An ankyrin repeat domain-containing protein from Flavobacteriaceae offers a binder a chemically mixed surface, with acidic side chains lying among exposed aromatic rings. A partner has to cover the nonpolar parts while compensating any charges it takes out of water. Here that partner is an 84-residue helical minibinder. All the structures and binding changes below come from computation, not experiment.

Target sequence: MSKLKEFTEAYDSLFKLVASHDTSPDDEPWFFEEVNKLIIKHGNEVAIKFAQNEKWPEYTFELLVKSGLREIPKETLLSYLQTDNEDNMYCTAFALAACGYQEGFDILKAFANQSHPLSKNTHPIADILPDLEYIQDDRTKEIKDLCEEYL

Starting binder: MARPLTEAELEHLEARLEEMKEEAEEGGDQAFVSRFIKRLKAFKNMPEDEDQRERIEAIAEEVNDTLARYGTTKLRNLFLFLFR

Computed backbone of the complex, before any changes:
């Protein structure tokens, strides 16, 4: 069985395990921690290929960077900016920023001040501000300020 | 710290509820569904009055019903965490 297939099956099993019981506030941190263990066990390249094979790669990359994935080639993520979907653009920008790429911070800033053509339905306080805690980078300071000023 | 929820923001969320339910049923746009639910979770902490709170709770009930019917097939676990 390929490493990609093993990762995918393990990931799906984690989801099924959480879905098999009443949820609690601890389930989200636990899930992210378990996915982090899968990333470490199978390697960054396998996790990246897993996300690329998902029906919604942009959302999957967001979930993986929230689980600790960071070493993603810039060009891999940049390819997902070819979209007219607001949510996919946001997920890709967030993943880029979490990996430390300036292009991600530029787009998040444009979403935060609503100057991006695709940011019309984005709510900076609800949609962006909570996610910024996952990005350990000083460039989030200006973005946070913009979100907090949203009317 | 959140500012008070505006009526326009709540009306926008209400207007998109049916789209969210359709996407969840089809196993569709997970990014949209996840962001809708994330926004709803944030709005639960922002109501200005009891009318807004009741409308948010009504949306949350419909989302929970939708998740109970369709959430285990195509949607990822983060989606479920936002509502329990």
């Amino acid at each position: 069985m390929s490493k990609l297939k093993e990762f995918t099956e393990a990931y799906d099993s984690l989801f099924k395990l959480v879905a098999s019981h009443d949820t609690s506030p601890d389930d989200e941190p636990w899930f992210f921690e378990e996915v982090n263990k899968l990333i470490i066990k199978h390697g960054n390249e396998v996790a990246i290929k897993f996300a690329q094979n998902e029906k919604w790669p942009e959302y999957t990359f967001e979930l993986l960077v929230k689980s600790g994935l960071r070493e993603i080639p810039k060009e891999t993520l940049l390819s997902y900016l070819q979209t007219d979907n607001e949510d996919n653009m946001y997920c890709t920008a967030f993943a880029l920023a979490a990996c430390g790429y300036q292009e991600g911070f530029d787009i998040l800033k444009a979403f935060a001040n609503q100057s991006h053509p695709l940011s019309k339905n984005t709510h900076p306080i609800a949609d962006i501000l909570p996610d910024l805690e996952y990005i350990q980078d000083d460039r989030t300071k200006e973005i946070k300020d913009l979100c907090e000023e949203y009317l | 710290m959140a500012r008070p929820l505006t009526e326009a923001e709540l009306e926008h969320l209400e207007a998109r509820l049916e789209e969210m339910k359709e996407e969840a049923e089809e196993g569709g746009d997970q990014a949209f569904v996840s962001r809708f639910i994330k926004r709803l979770k944030a709005f639960k902490n922002m109501p200005e009055d009891e009318d807004q709170r009741e409308r948010i709770e009504a949306i949350a009930e419909e989302v929970n019903d939708t998740l109970a019917r369709y959430g285990t097939t195509k949607l990822r676990n983060l989606f479920l965490f936002l509502f329990r």

Binder helix 2 initially sets R35, K38 and R39 against target carboxylates, while helix 4 lies along target F15, V18 and A19. Residues belong to the binder unless marked as the target's.

The first candidate changes G to M at position 27 and L to M at position 80, and is predicted to bind far worse than the start. Originally, loop residue G27 makes a backbone hydrogen bond to target K55, and L80 rests on target A19. The loop may need glycine's flexibility, but the mutant has no reliable bound structure to check this against.

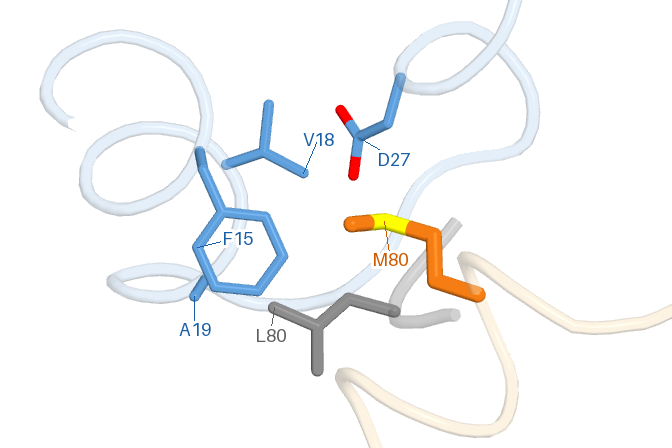
L to M at position 80 is shown with the old side chain gray, the new one orange, and target F15, V18, A19 and D27 blue. Dashes in these pictures mark polar contacts in a single prediction; only those that persist from model to model count as bonds in the text.

With S to K at position 34 and F to Y at position 81, predicted affinity decreases sharply. In the starting design, S34 sits against target Y59, and F81 lies among target V18, D27, E28 and F31. Lysine could crowd the first site, or the added hydroxyl could suit the second poorly; the new binding geometry is uncertain.

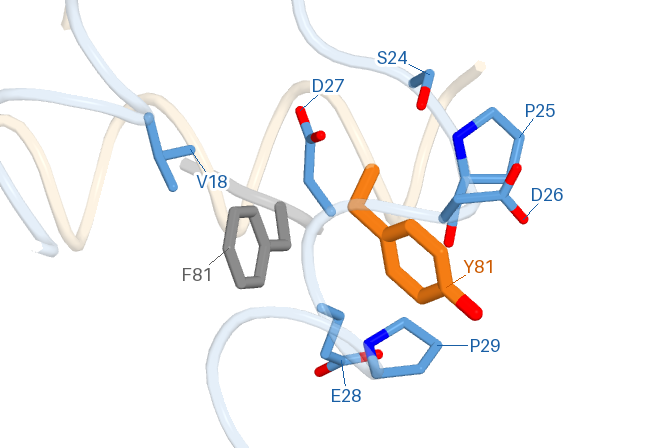
F to Y at position 81 is overlaid on the earlier pose, near target V18, D27 and E28.

Changing A to P at position 31 and F to Y at position 32 gives a candidate far inferior by the score. Both original residues touch target D87 from helix 2. Proline removes a backbone NH and might distort the beginning of that helix, although no trustworthy complex emerges to show it.

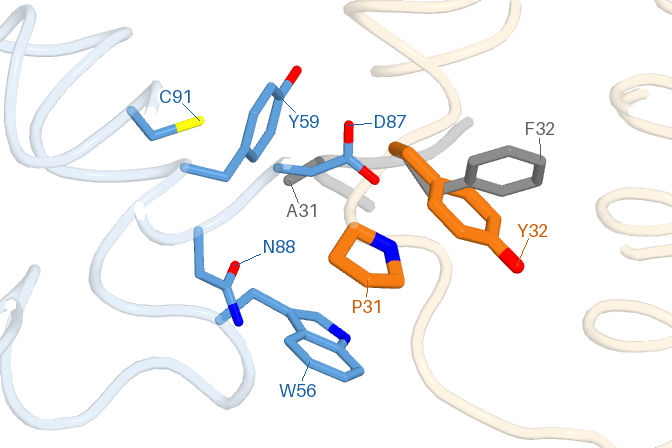
A to P at position 31 and F to Y at position 32 are overlaid on the earlier pose, beside target W56, Y59 and D87.

G to D at position 28, paired with F to Y at position 81, is predicted to bind much worse. G28 normally makes a backbone hydrogen bond to target W56, but this mutant cannot be placed with confidence. Tyrosine at 81 now appears in two losing pairs, which is suggestive without isolating it.

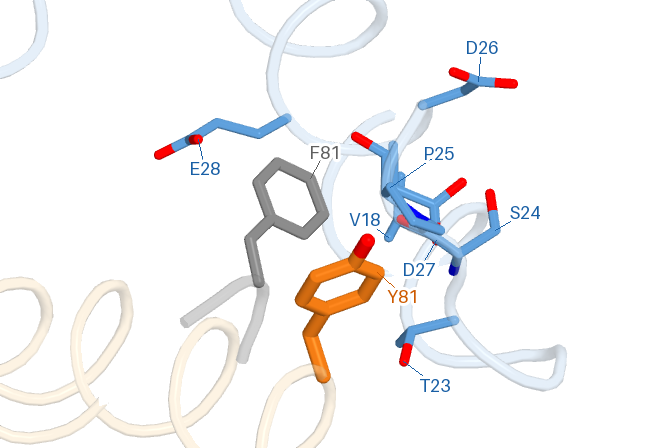
F to Y at position 81 is superimposed on the earlier pose, with target V18, T23, D27 and E28.

The next candidate, A to V at position 24 with T to D at position 73, is far superior to the start by the score. Neither position holds a steady target contact before or after, so direct contacts do not explain the gain. Elsewhere, D29 loses a hydrogen bond to target N85 but also escapes the like charge of target D87, and F81 trades target V18 for target F32. Reduced repulsion may contribute. This becomes the best design so far, and both mutations carry forward.

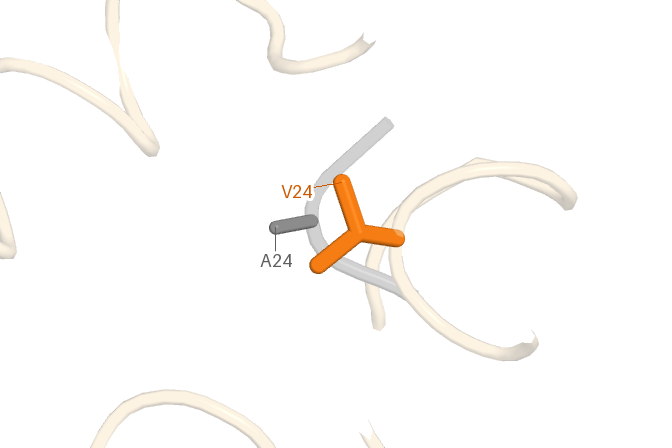
A to V at position 24 is shown, with no target residue near enough to draw.

Predicted affinity decreases steeply with E to K at position 9 and S to K at position 34. The first mutation reverses the charge of a helix 1 residue that hydrogen bonds to target H123. The second again puts a long cation where serine meets target Y59. No dependable complex results, and either could be responsible.

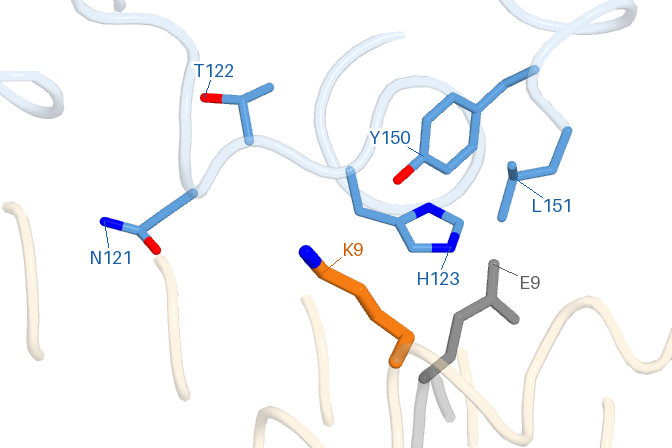
E to K at position 9 is overlaid on the earlier pose, near target H123, Y150 and L151.

A to L at position 31 plus K to F at position 41 is predicted to bind far worse than the best design so far. A31 lies against target D87, whereas K41 has no lasting target contact. Leucine may be too bulky beside that carboxylate, though the mutant's placement is unresolved.

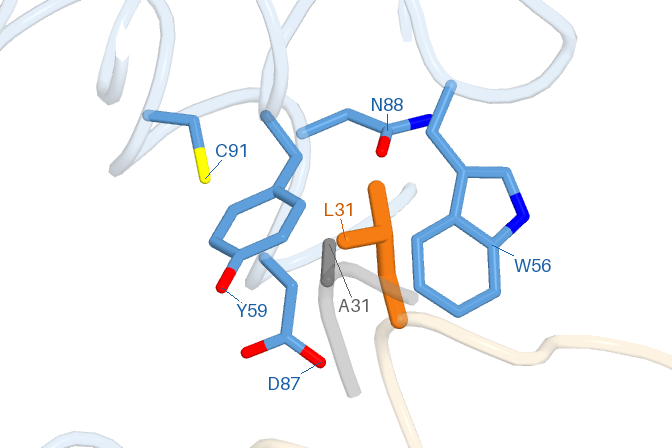
A to L at position 31 is shown among target W56, Y59, D87 and N88.

Combining R to S at position 3 with R to K at position 39 is greatly inferior by the score. R3 only grazes the target, but R39 forms a salt bridge with target D127, hydrogen bonds to the backbone of target N121, and leans on target H123 and A126. Lysine keeps the charge yet may not bridge these partners as arginine's broad guanidinium does. Without a credible bound model, that remains an inference.

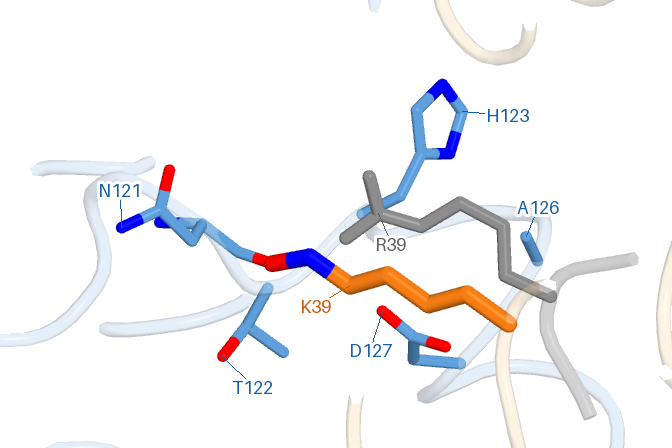
R to K at position 39 is shown with target N121, H123, A126 and D127.

N to S at position 77 and L to W at position 82 leave predicted affinity about unchanged. Serine preserves asparagine's contact with target F15, including the hydrogen bond to its backbone, and adds target V18. L82 merely brushes target E28 and Y59, and tryptophan finds no stable partner. Other helix 4 contacts shift without net benefit, and neither mutation is kept.

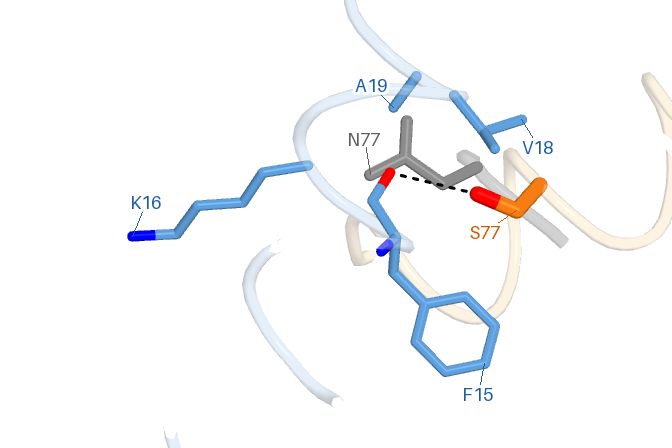
N to S at position 77 is shown beside target F15, K16, V18 and A19.

A candidate with A to N at position 31 and F to H at position 81 is predicted to bind much worse. N31 gains hydrogen bonds to target E58 and N88. However, H81 gives up target E28, F31 and F32 for target T23 and S24, and L80 leaves target A19. The lost nonpolar packing plausibly outweighs the new hydrogen bonds.

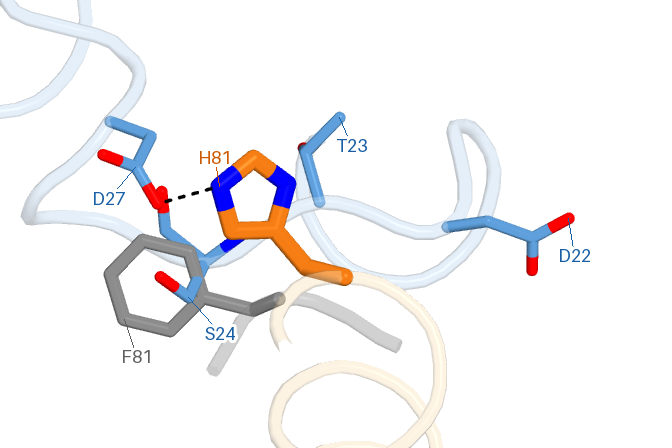
F to H at position 81 is shown near target D22, T23, S24 and D27, with the old binder laid onto the new pose.

With D to N at position 29 and Q to M at position 30, predicted affinity increases. N29 stays against target W56 and adds a hydrogen bond to target N88. M30 keeps glutamine's contacts with target W56 and Y59 and also reaches target F15. A neutral amide should suit this acidic neighborhood, and flexible, nonpolar methionine the aromatic rings, though their contributions cannot be separated. Both join the best design so far.

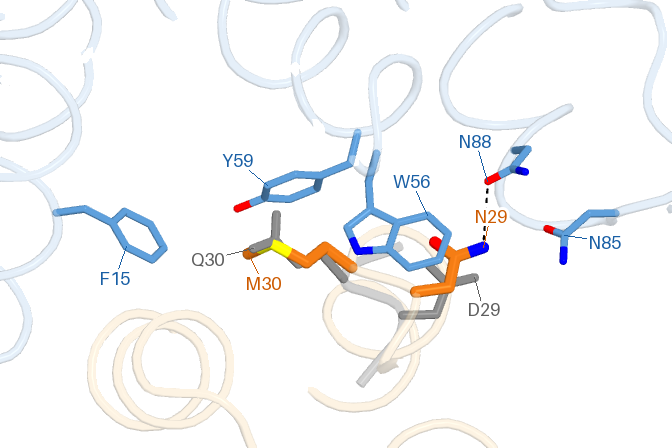
D to N at position 29 and Q to M at position 30 are shown with target F15, W56, Y59 and N88.

M to E at position 30 with L to K at position 78 is roughly level by the score. Both positions lose contact with target F15, but K78 forms a salt bridge with target E28, and E30 still touches target W56 and Y59. The gains and losses may cancel, and the pair is not retained.

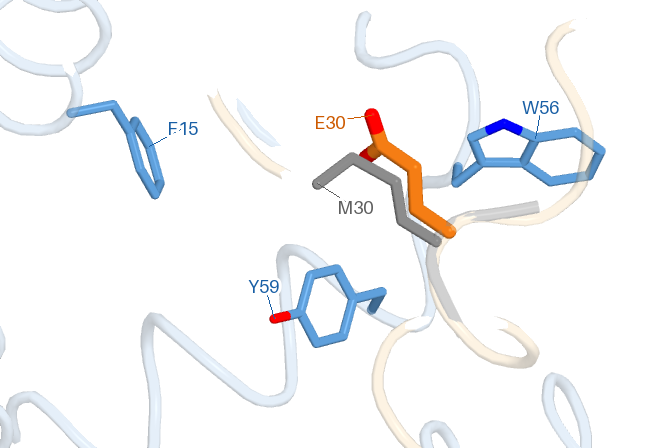
M to E at position 30 is shown with target F15, W56 and Y59.

Changing R to I at position 3 and M to V at position 30 yields a candidate predicted to bind worse. I3 settles on target I125 and A126, firming up a marginal contact, but the shorter V30 misses target F15. The hydrogen bond from E9 to target H123 and the salt bridge from K74 to target D12 also disappear, perhaps adding to the cost.

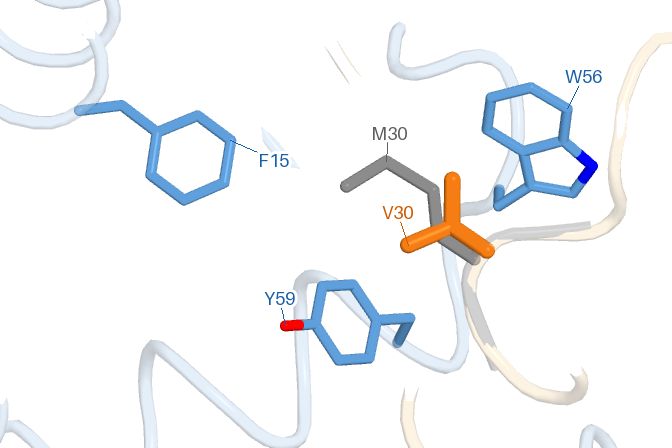
M to V at position 30 is shown beside target F15, W56 and Y59.

N to R at position 29 together with A to G at position 42 is far inferior by the score. Arginine may not fit where asparagine meets target W56 and N88. Glycine removes the methyl group resting on target A126 and could loosen helix 2. The modelled complex is too uncertain to distinguish these explanations.

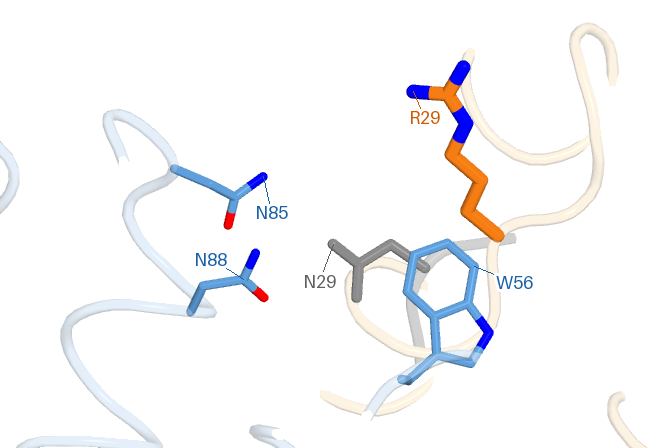
N to R at position 29 is shown near target W56, N85 and N88.

E to D at position 9 and L to R at position 80 are together predicted to bind better. The shorter D9 retains the hydrogen bond to target H123 while shedding its packing against target H123 and L151. R80 covers target A19 as leucine does, presumably with its aliphatic stem. R3 gains a hydrogen bond to the backbone of target Y150, which may help, although the contacts offer no clear cause. Both mutations are kept.

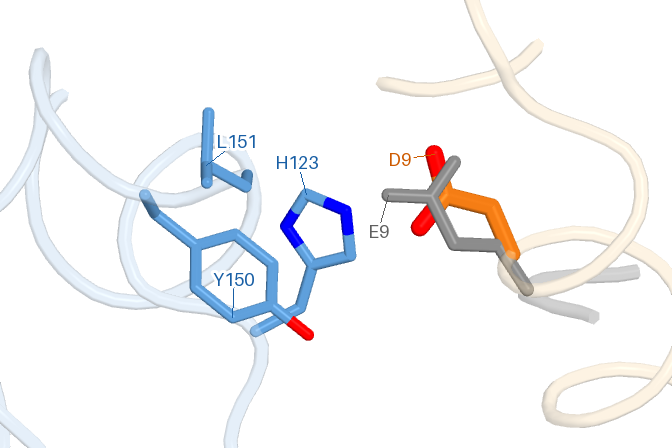
E to D at position 9 is shown with target H123, Y150 and L151.

For M to Y at position 30 with A to V at position 31, predicted affinity decreases greatly. Y30 touches target W56 and Y59 just as methionine does, and V31 adds those same rings to its contact with target D87. Yet N29 loses its hydrogen bond to target N88, and L82 parts from target E28, suggesting that the extra bulk disturbs the fit.

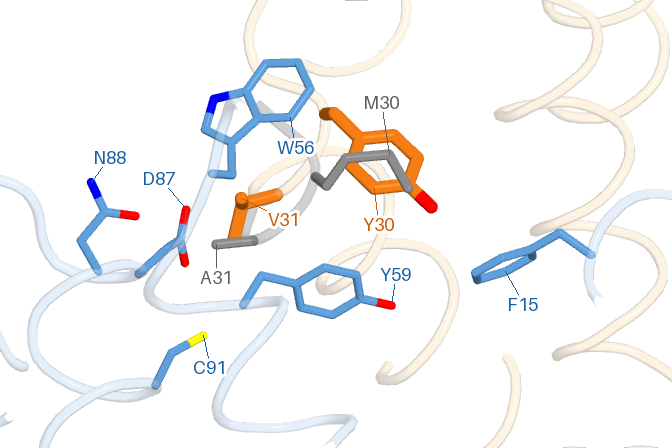
M to Y at position 30 and A to V at position 31 are shown among target W56, Y59, D87 and N88.

The best design overall therefore carries D9, V24, N29, M30, D73 and R80. It is far superior to the start by the score, and its interface is modelled with confidence.

Final binder: MARPLTEADLEHLEARLEEMKEEVEEGGNMAFVSRFIKRLKAFKNMPEDEDQRERIEAIAEEVNDTLARYGTDKLRNLFRFLFR

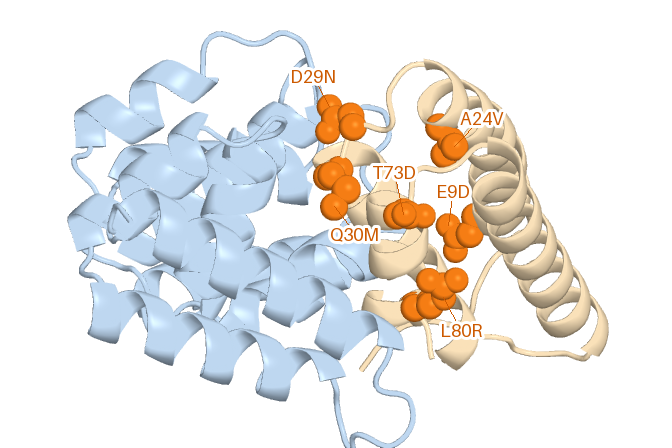
The final complex is shown with the target pale blue, the binder pale orange, and side chains that differ from the start as orange spheres.

For this target, the predictions favor a basic face on helix 2, with R35 pairing with target D87 and D127, K38 with target E62 and D131, and R39 with target D127. Beside it, they favor a neutral amide at 29 for target N88 and a flexible, unbranched side chain at 30 for target W56 and Y59. Helix 4 supplies nonpolar packing around target F15 and A19, with phenylalanine at 81 reaching target F31, while an acid at 9 engages target H123. V24 and D73 are favored as a pair despite lacking steady contacts in the final model.

The predictions argue against enlarging A31 or S34, replacing the loop glycines at 27 and 28, putting bulky residues at 29 or 30, and making the ring at 81 more polar. Each warning comes from paired mutations, so it is firmest where different pairs agree, as at positions 31 and 81.